# Tuning an antibody Fv against a DUF721 protein

The target is a DUF721 domain-containing protein from Schleiferiaceae.

Target sequence: MKRKNELSLGEVLQLLKKKYGWGDKMMEVAAKNAWYRILGPVAQNHTINISYERQTLTIHLNSSVLREELWMYKEKLIKAINEEIGQEEIVVKNIVLL

Starting Fv: VH: QVQLQQSGADLVRPGASVKLSCTASGFTITDYFMHWVKQRPEQGLEWIGRIEFENGDTKYAPKFQDKATLTADTSSNTAYLQLSSLTSEDTAVYYCGRGMGLDSWGQGTTLTVSS VL: DIVMTQSQKLMSTSVGDRVSITCKASQIIYFFLAWYQQKPGQSPKPLIYLADDRFTGVPDRFTGSGSGTDFTLTINNVQSDDLADYFCLQFHSAPLTFGAGTKLELK

Folding the sequences together gives this model.
């Protein structure tokens, strides 16, 4: 059991969301986490880095095969990412695969 | 049109090794994941592994880790499955397939391991 | 390993009927699911990928639905040519795993 006054990162983020609403950094963290959860080991093994700006998630991949196939899945990925985040507003409008 | 042409049926003795081939037409194998699948009537379909030829990255199901070796020859657009130390349990139909979700399949190769 | 469960091994139907074949994943796989048709002596034929997208040339009486863990292949207006085995595949996580299959036969 955790110490009484110690909160995990997830618990801190939920408190900030409840109190202040979501800023750009929280949206960035949520979008990145959704990417890894949806793609699982495939993302972990092939993602070089991710950036988030102006509702666009840019993912650098070390596999051209994966980039080509995920390009075809783009609309399903955007939908799944926003559903995984669970916010009323759209967090990710576009995905760029590099 | 996309096609995967597999090598013909083979009959081999226990303890031997065999190399099955899968030649692609209508696409270049370096542009896709290539998979191998084993089918037996009582055990259904079992994924053996996949290869990504751009970087030579392979992934195997644990039960095939010491049984199977996936390779390719990009100049002939051909993927290979090598099976070692054959036993009667290796008697099956073997399929190759392409893409993350196996969107095209070869016709299958029947392997019979018999003494 | 992700277990794919097709609870119905055999389904009896008549031409013109609507049939629903189910597939359940032991953990969330989002939309990374495909459906295949297989007839005796043939390789699996792709029907649906990404849970609900039909492959080119597949009649629109075949529809896929579901996401997460519960998936359904629906065949409307069953034809005699639709009598086959039907398998699901998850391709979210290695090892890739198949359902045990559902055989569709004429009653």

All structures and outcomes here are computed, not measured, and real binding may differ.

## H:F53L/H:N55I/L:H92N

H: and L: mark the binder's heavy and light chains, each numbered sequentially; target residues have no prefix. H:F53 makes no steady contact, H:N55 grazes N62, and L:H92 hydrogen-bonds to the I38 backbone. What happens if all three change?

Prediction: The mutant is a poorer predicted binder. H:I55 rests against H46, N62 and S63, L:N92 keeps the backbone bond, and H:E54 gains one to V65. However, L:Y30 loses R37, which may contribute.

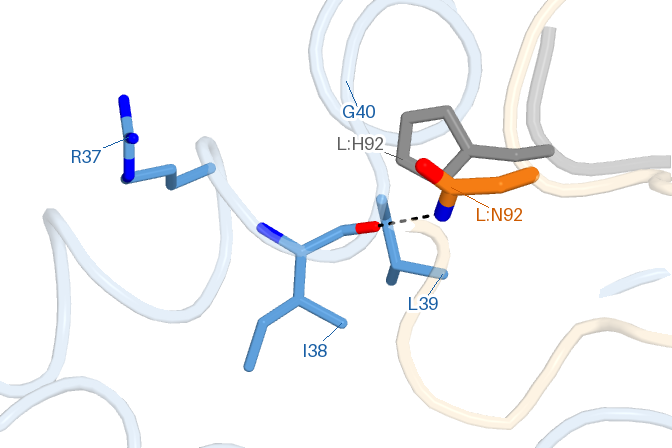
L:H92N beside R37, I38, L39 and G40, with the old side chain gray, the new orange and target residues blue. In every panel, a dashed line is a polar contact in that particular model; the discussion ignores those that don't recur across predictions.

## H:T30S/H:Y32Q

Both residues brush V65, and H:Y32 also skims E69. Do such light contacts matter?

Prediction: The changes are predicted to diminish binding. H:Q32 still brushes V65, but H:S30 lets go. The cost may be indirect, since H:M100 loses its Y73 contact and its backbone hydrogen bond to E69.

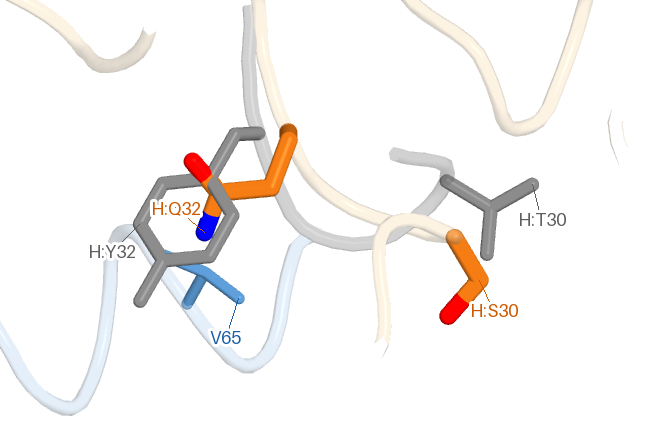
H:T30S/H:Y32Q near V65, with the old binder laid onto the new pose.

## H:G99D/L:F91L

H:G99 lightly touches E69, as L:F91 does Y73. How do an acid and a leucine fare here?

Prediction: This is a far poorer predicted binder, with no reliable placement on the target. Aspartate may repel E69, and leucine may suit Y73 less than a ring does.

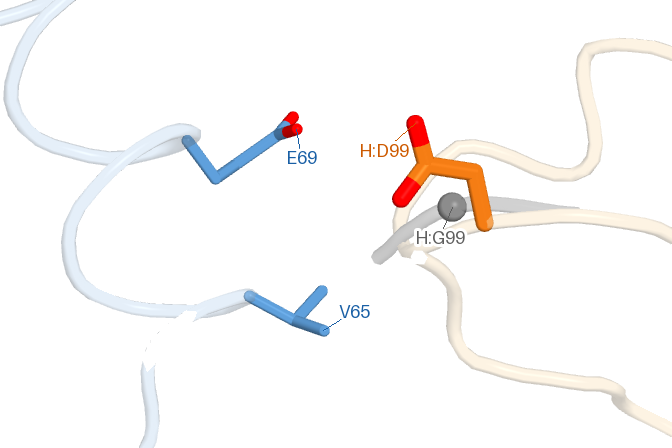
H:G99D near V65 and E69.

## L:Y30V/L:F91Y

L:Y30 lies against R37, I38 and E84, hydrogen-bonding to the last, while L:F91 grazes Y73. What if one position loses a tyrosine and the other gains one?

Prediction: Predicted binding diminishes sharply, and the pose is uncertain. Valine is probably too short to replace the ring's contacts, though the new hydroxyl on L:Y91 could also interfere.

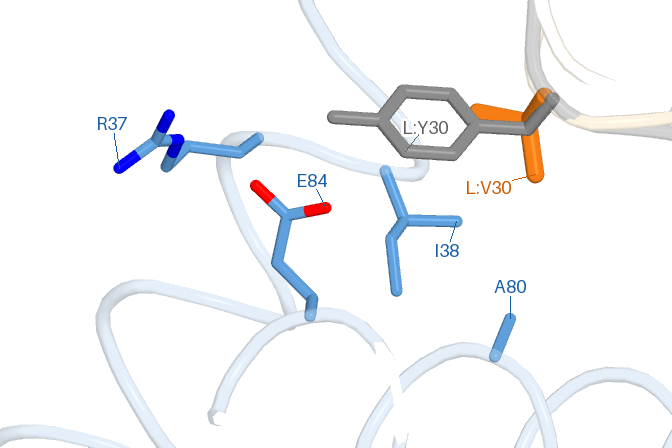
L:Y30V laid onto the earlier design's pose, near R37, I38, A80 and E84.

## H:Y32S/H:M100L/L:S93Y

H:M100 nestles among L66, E69 and Y73. H:Y32 skims V65 and E69, and L:S93 skims P41. What comes of redistributing their bulk?

Prediction: A poorer predicted binder results. L:Y93 settles against P41 and H:S32 grazes V65. H:L100 retains its backbone bond to E69 but fits closely only against L66. No single change can be blamed.

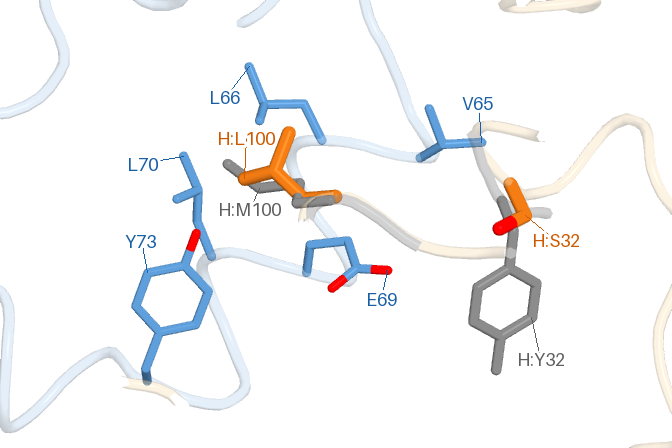
H:Y32S/H:M100L among V65, L66, E69, L70 and Y73.

## H:N55I/L:D53R

H:N55 just reaches N62, and L:D53 forms a salt bridge with K76. What do a hydrophobic side chain and a charge reversal bring?

Prediction: Together they are predicted to boost binding, and this becomes the best design so far. H:I55 meets H46 and N62, while L:R53 pairs with E75. Plausibly, isoleucine adds buried surface while arginine trades one salt bridge for another.

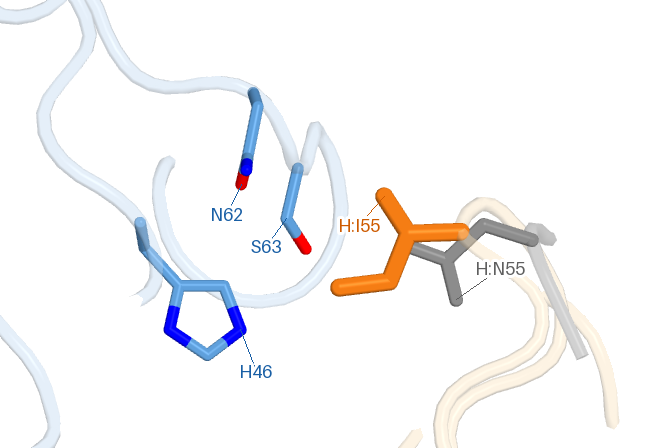
H:N55I beside H46, N62 and S63.

## H:I55V/H:G99E

H:I55 sits against H46 and N62, and H:G99 grazes E69. What if the first shrinks and the second becomes glutamate?

Prediction: The mutant is a poorer predicted binder than the best design so far. H:V55 exchanges H46 for S63, H:E99 presses against E69, and H:M100 loses L66 and Y73. Repulsion between the glutamates likely disturbs the loop.

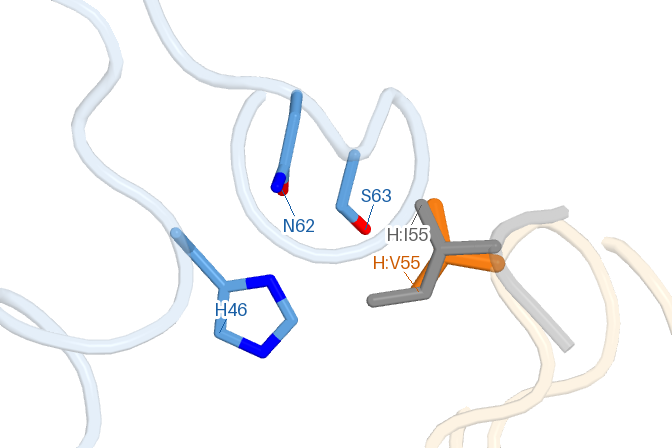
H:I55V beside H46, N62 and S63.

## H:E54Q/L:S93Y

H:E54 contacts S63 and hydrogen-bonds to the side chain and backbone of S64; L:S93 brushes P41. How do an amide and a ring compare?

Prediction: They are predicted to diminish binding greatly. L:Y93 leans on P41, but H:Q54 keeps only S63, and H:I55 loses N62. A carboxylate probably suits S64 because it begins a helix, where backbone NH groups are exposed.

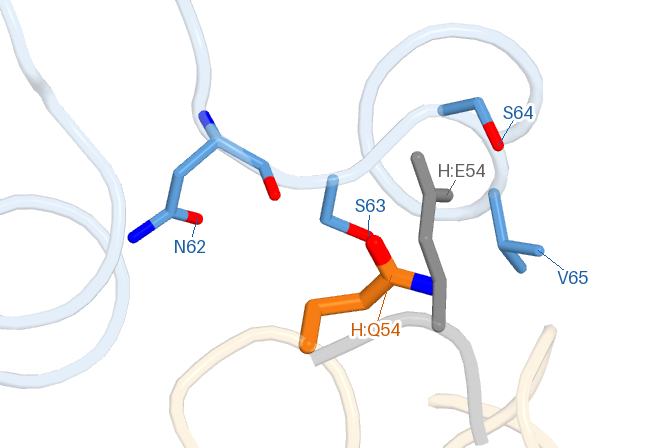
H:E54Q near N62, S63, S64 and V65.

## H:K59T/L:F91I

H:K59 skims N45, and L:F91 now rests against Y73. What do smaller, branched residues do?

Prediction: They make a much poorer predicted binder. H:T59 has no steady contact, L:I91 scarcely reaches Y73, and the L:R53 bridge to E75 disappears. Lost aromatic packing is a likely cause.

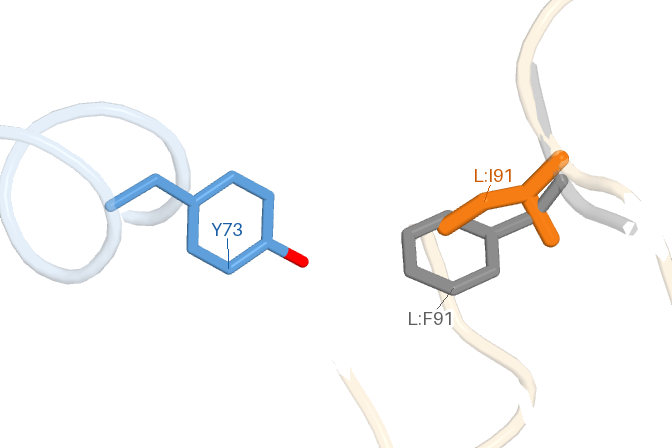
L:F91I beside Y73.

## L:Y30L/L:L50I

L:Y30 covers R37, I38 and E84, while L:L50 contacts Y73 and K76. How do leucine and isoleucine serve instead?

Prediction: Binding is predicted to diminish. L:I50 keeps both partners, but L:L30 holds only I38, and H:M100 loses Y73. Leucine seems to cover too little of the surface that tyrosine spans.

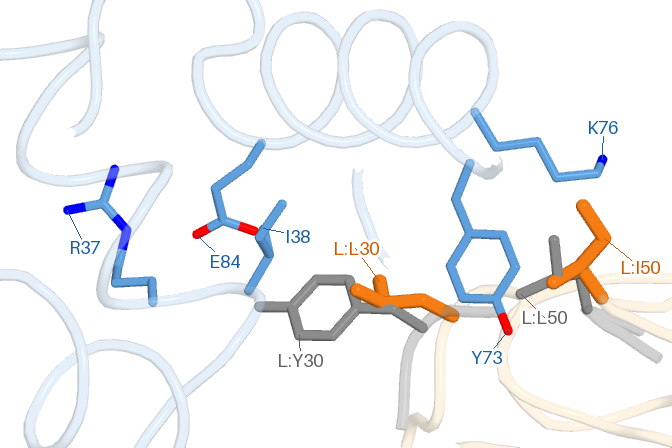
L:Y30L/L:L50I with R37, I38, Y73, K76 and E84.

## H:I55L/L:Y30W

H:I55 meets H46 and N62; L:Y30 spans R37, I38 and E84. What about an isomer and a larger ring?

Prediction: Predicted binding is about unchanged, and neither change is kept. L:W30 retains R37 and I38, while H:L55 only brushes H46, N62 and S63. Another aromatic can apparently stand in for tyrosine.

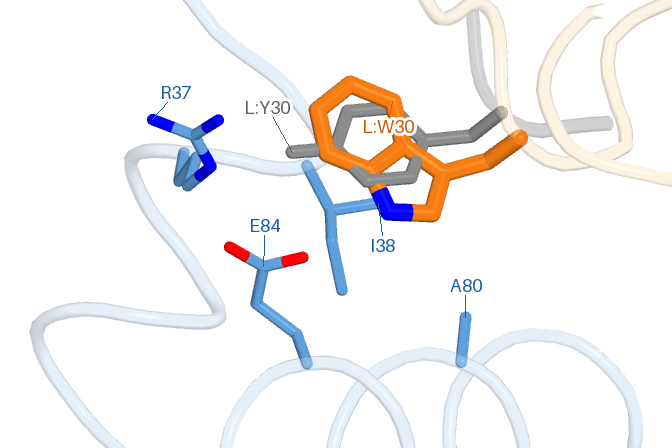
L:Y30W near R37, I38, A80 and E84.

## H:G99S/L:H92Q

H:G99 grazes E69, and L:H92 bonds to the I38 backbone. What follows from neutral, polar replacements?

Prediction: The mutant is a better predicted binder, and both changes carry forward. H:S99 still grazes E69 and L:Q92 makes the same backbone bond, so the contacts do not explain the gain.

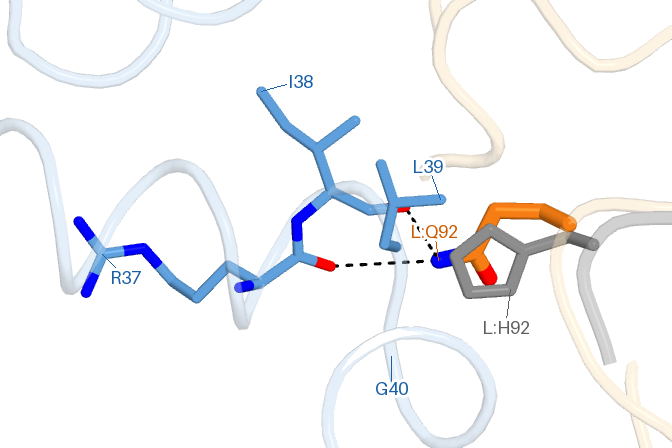
L:H92Q beside R37, I38, L39 and G40.

## L:D52Y/L:Q92F

L:D52 forms a salt bridge with K76, and L:Q92 bonds to the I38 backbone. What if both become aromatic?

Prediction: Expected binding diminishes steeply, and no dependable pose emerges. The likely reason is that tyrosine cannot make the salt bridge, nor phenylalanine a side-chain hydrogen bond.

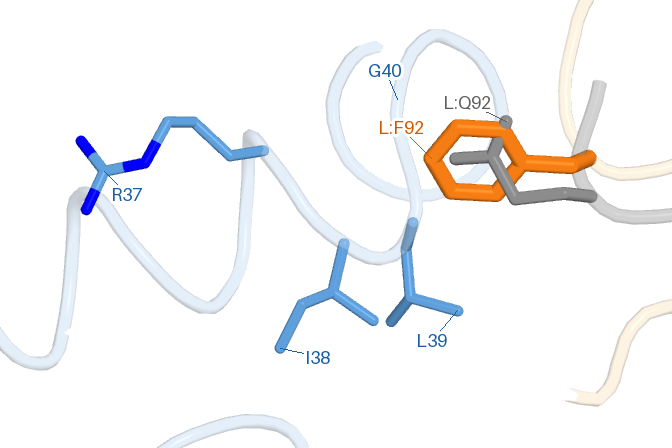
L:Q92F beside R37, I38, L39 and G40.

## H:I55T/L:Y30L

H:I55 contacts H46 and N62, while L:Y30 lies along R37 and I38 and bonds to E84. Where does trimming both lead?

Prediction: It gives a far poorer predicted binder whose placement is unresolved. Giving up the ring and some of isoleucine's nonpolar surface may loosen separate patches at once.

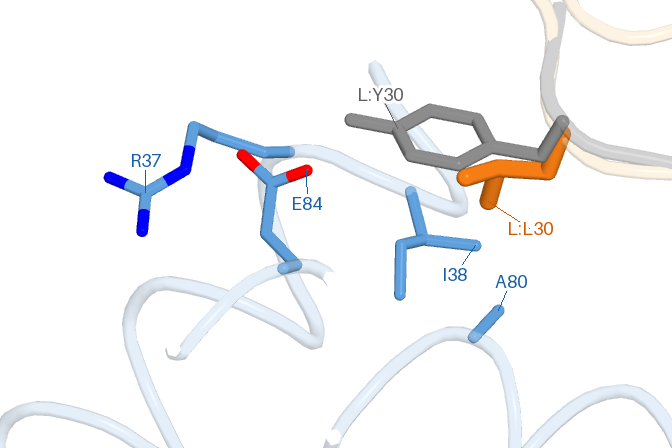
L:Y30L laid onto the earlier design's pose, near R37, I38, A80 and E84.

## H:E52L/H:D57E/L:R53D

H:E52 hydrogen-bonds to H46 and S63, and H:D57 skims N45 and H46. L:R53 bridges to E75 and bonds to the M72 backbone, while lying against the like-charged K76. What does rearranging these charges do?

Prediction: It is predicted to boost binding, and all three changes join the best design so far. H:L52 meets V65, H:E57 takes over the H46 bond, and the restored L:D53 pairs with K76. H:E54 adds an S63 bond and V65 contact, while H:I55 shifts from H46 to S63. Leucine plausibly suits nonpolar V65, and glutamate's extra length may help it reach H46.

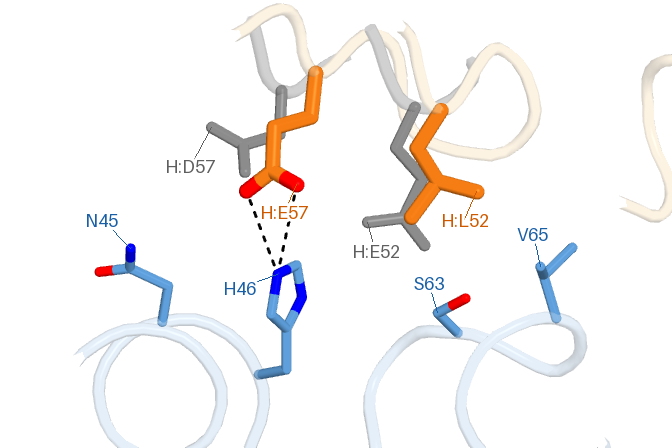
H:E52L/H:D57E with N45, H46, S63 and V65.

## H:S99V/L:F91W

H:S99 brushes E69, and L:F91 rests against Y73. How does the interface respond to more bulk?

Prediction: The mutant is a poorer predicted binder. H:V99 sits against E69 and L:W91 against Y73. H:M100 trades Y73 for V42 and H:F33 loses L66, suggesting that the larger residues displace their neighbors.

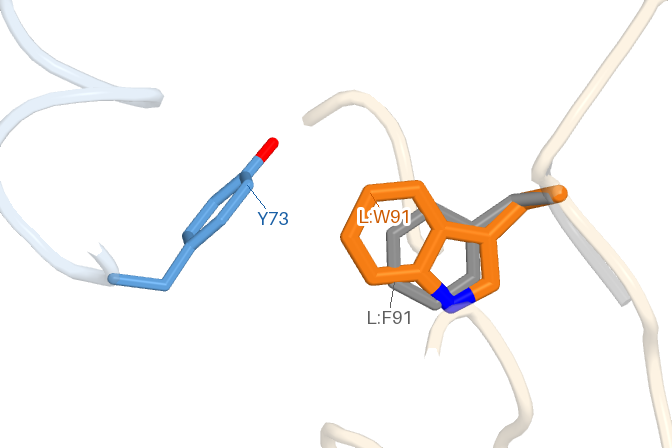
L:F91W beside Y73.

## H:F53L/H:M100L

H:F53 has no steady partner, whereas H:M100 touches L66, E69 and Y73. What does leucine do at each?

Prediction: Predicted binding stays roughly level, and the changes are not adopted. H:L100 loses the close side-chain contacts but preserves the backbone bond to E69, which may matter more than methionine itself.

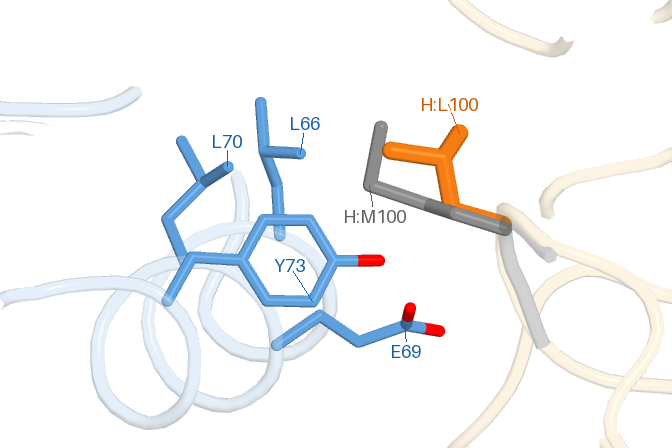
H:M100L among L66, E69, L70 and Y73.

## H:G101L/L:D52R

H:G101 grazes Y73, and L:D52 pairs with K76. What results from adding a side chain and reversing a charge?

Prediction: The pair is predicted to diminish binding. H:L101 gains Y73 as H:M100 loses it, and L:R52 gives up the salt bridge and sits near K79. A positive charge probably fits poorly beside these lysines.

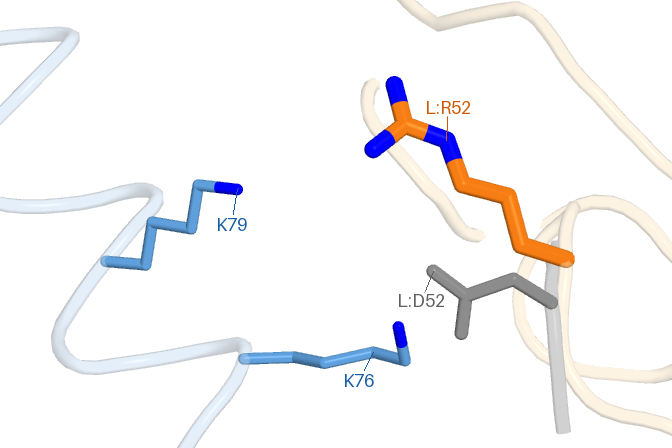
L:D52R near K76 and K79.

## What this target wants from a binder

The best design overall carries H:E52L/H:N55I/H:D57E/H:G99S/L:H92Q. It is a far better predicted binder than the start, with a confidently modelled interface.

Final Fv: VH: QVQLQQSGADLVRPGASVKLSCTASGFTITDYFMHWVKQRPEQGLEWIGRILFEIGETKYAPKFQDKATLTADTSSNTAYLQLSSLTSEDTAVYYCGRSMGLDSWGQGTTLTVSS VL: DIVMTQSQKLMSTSVGDRVSITCKASQIIYFFLAWYQQKPGQSPKPLIYLADDRFTGVPDRFTGSGSGTDFTLTINNVQSDDLADYFCLQFQSAPLTFGAGTKLELK

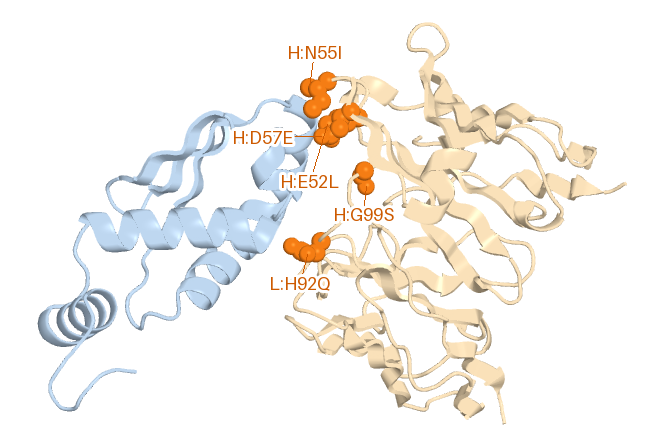
The final complex, with the target pale blue, the binder pale orange and side chains that differ from the start as orange spheres.

Every mutant combines changes, so preferences at single positions are inferences.

On the light chain, the predictions favor aromatics against the target's helices: tyrosine or tryptophan at L:30 over R37 and I38, and phenylalanine at L:91 against Y73. The untested L:F31, L:F32 and L:Y49 also surround Y73. Acids at L:52 and L:53 complement K76, and glutamine at L:92 bonds to the I38 backbone.

On the heavy chain, they favor glutamate at H:54 for S63 to V65 and at H:57 for H46, with hydrophobic residues at H:33, H:52 and H:55. Small, neutral serine suits H:99, while methionine or leucine at H:100 keeps the backbone bond to E69.

The predictions argue against acids at H:99, a positive charge at L:52, neutralizing H:E54, removing the ring at L:30 or replacing L:F91. They also caution against added bulk that wins one contact at a neighbor's expense.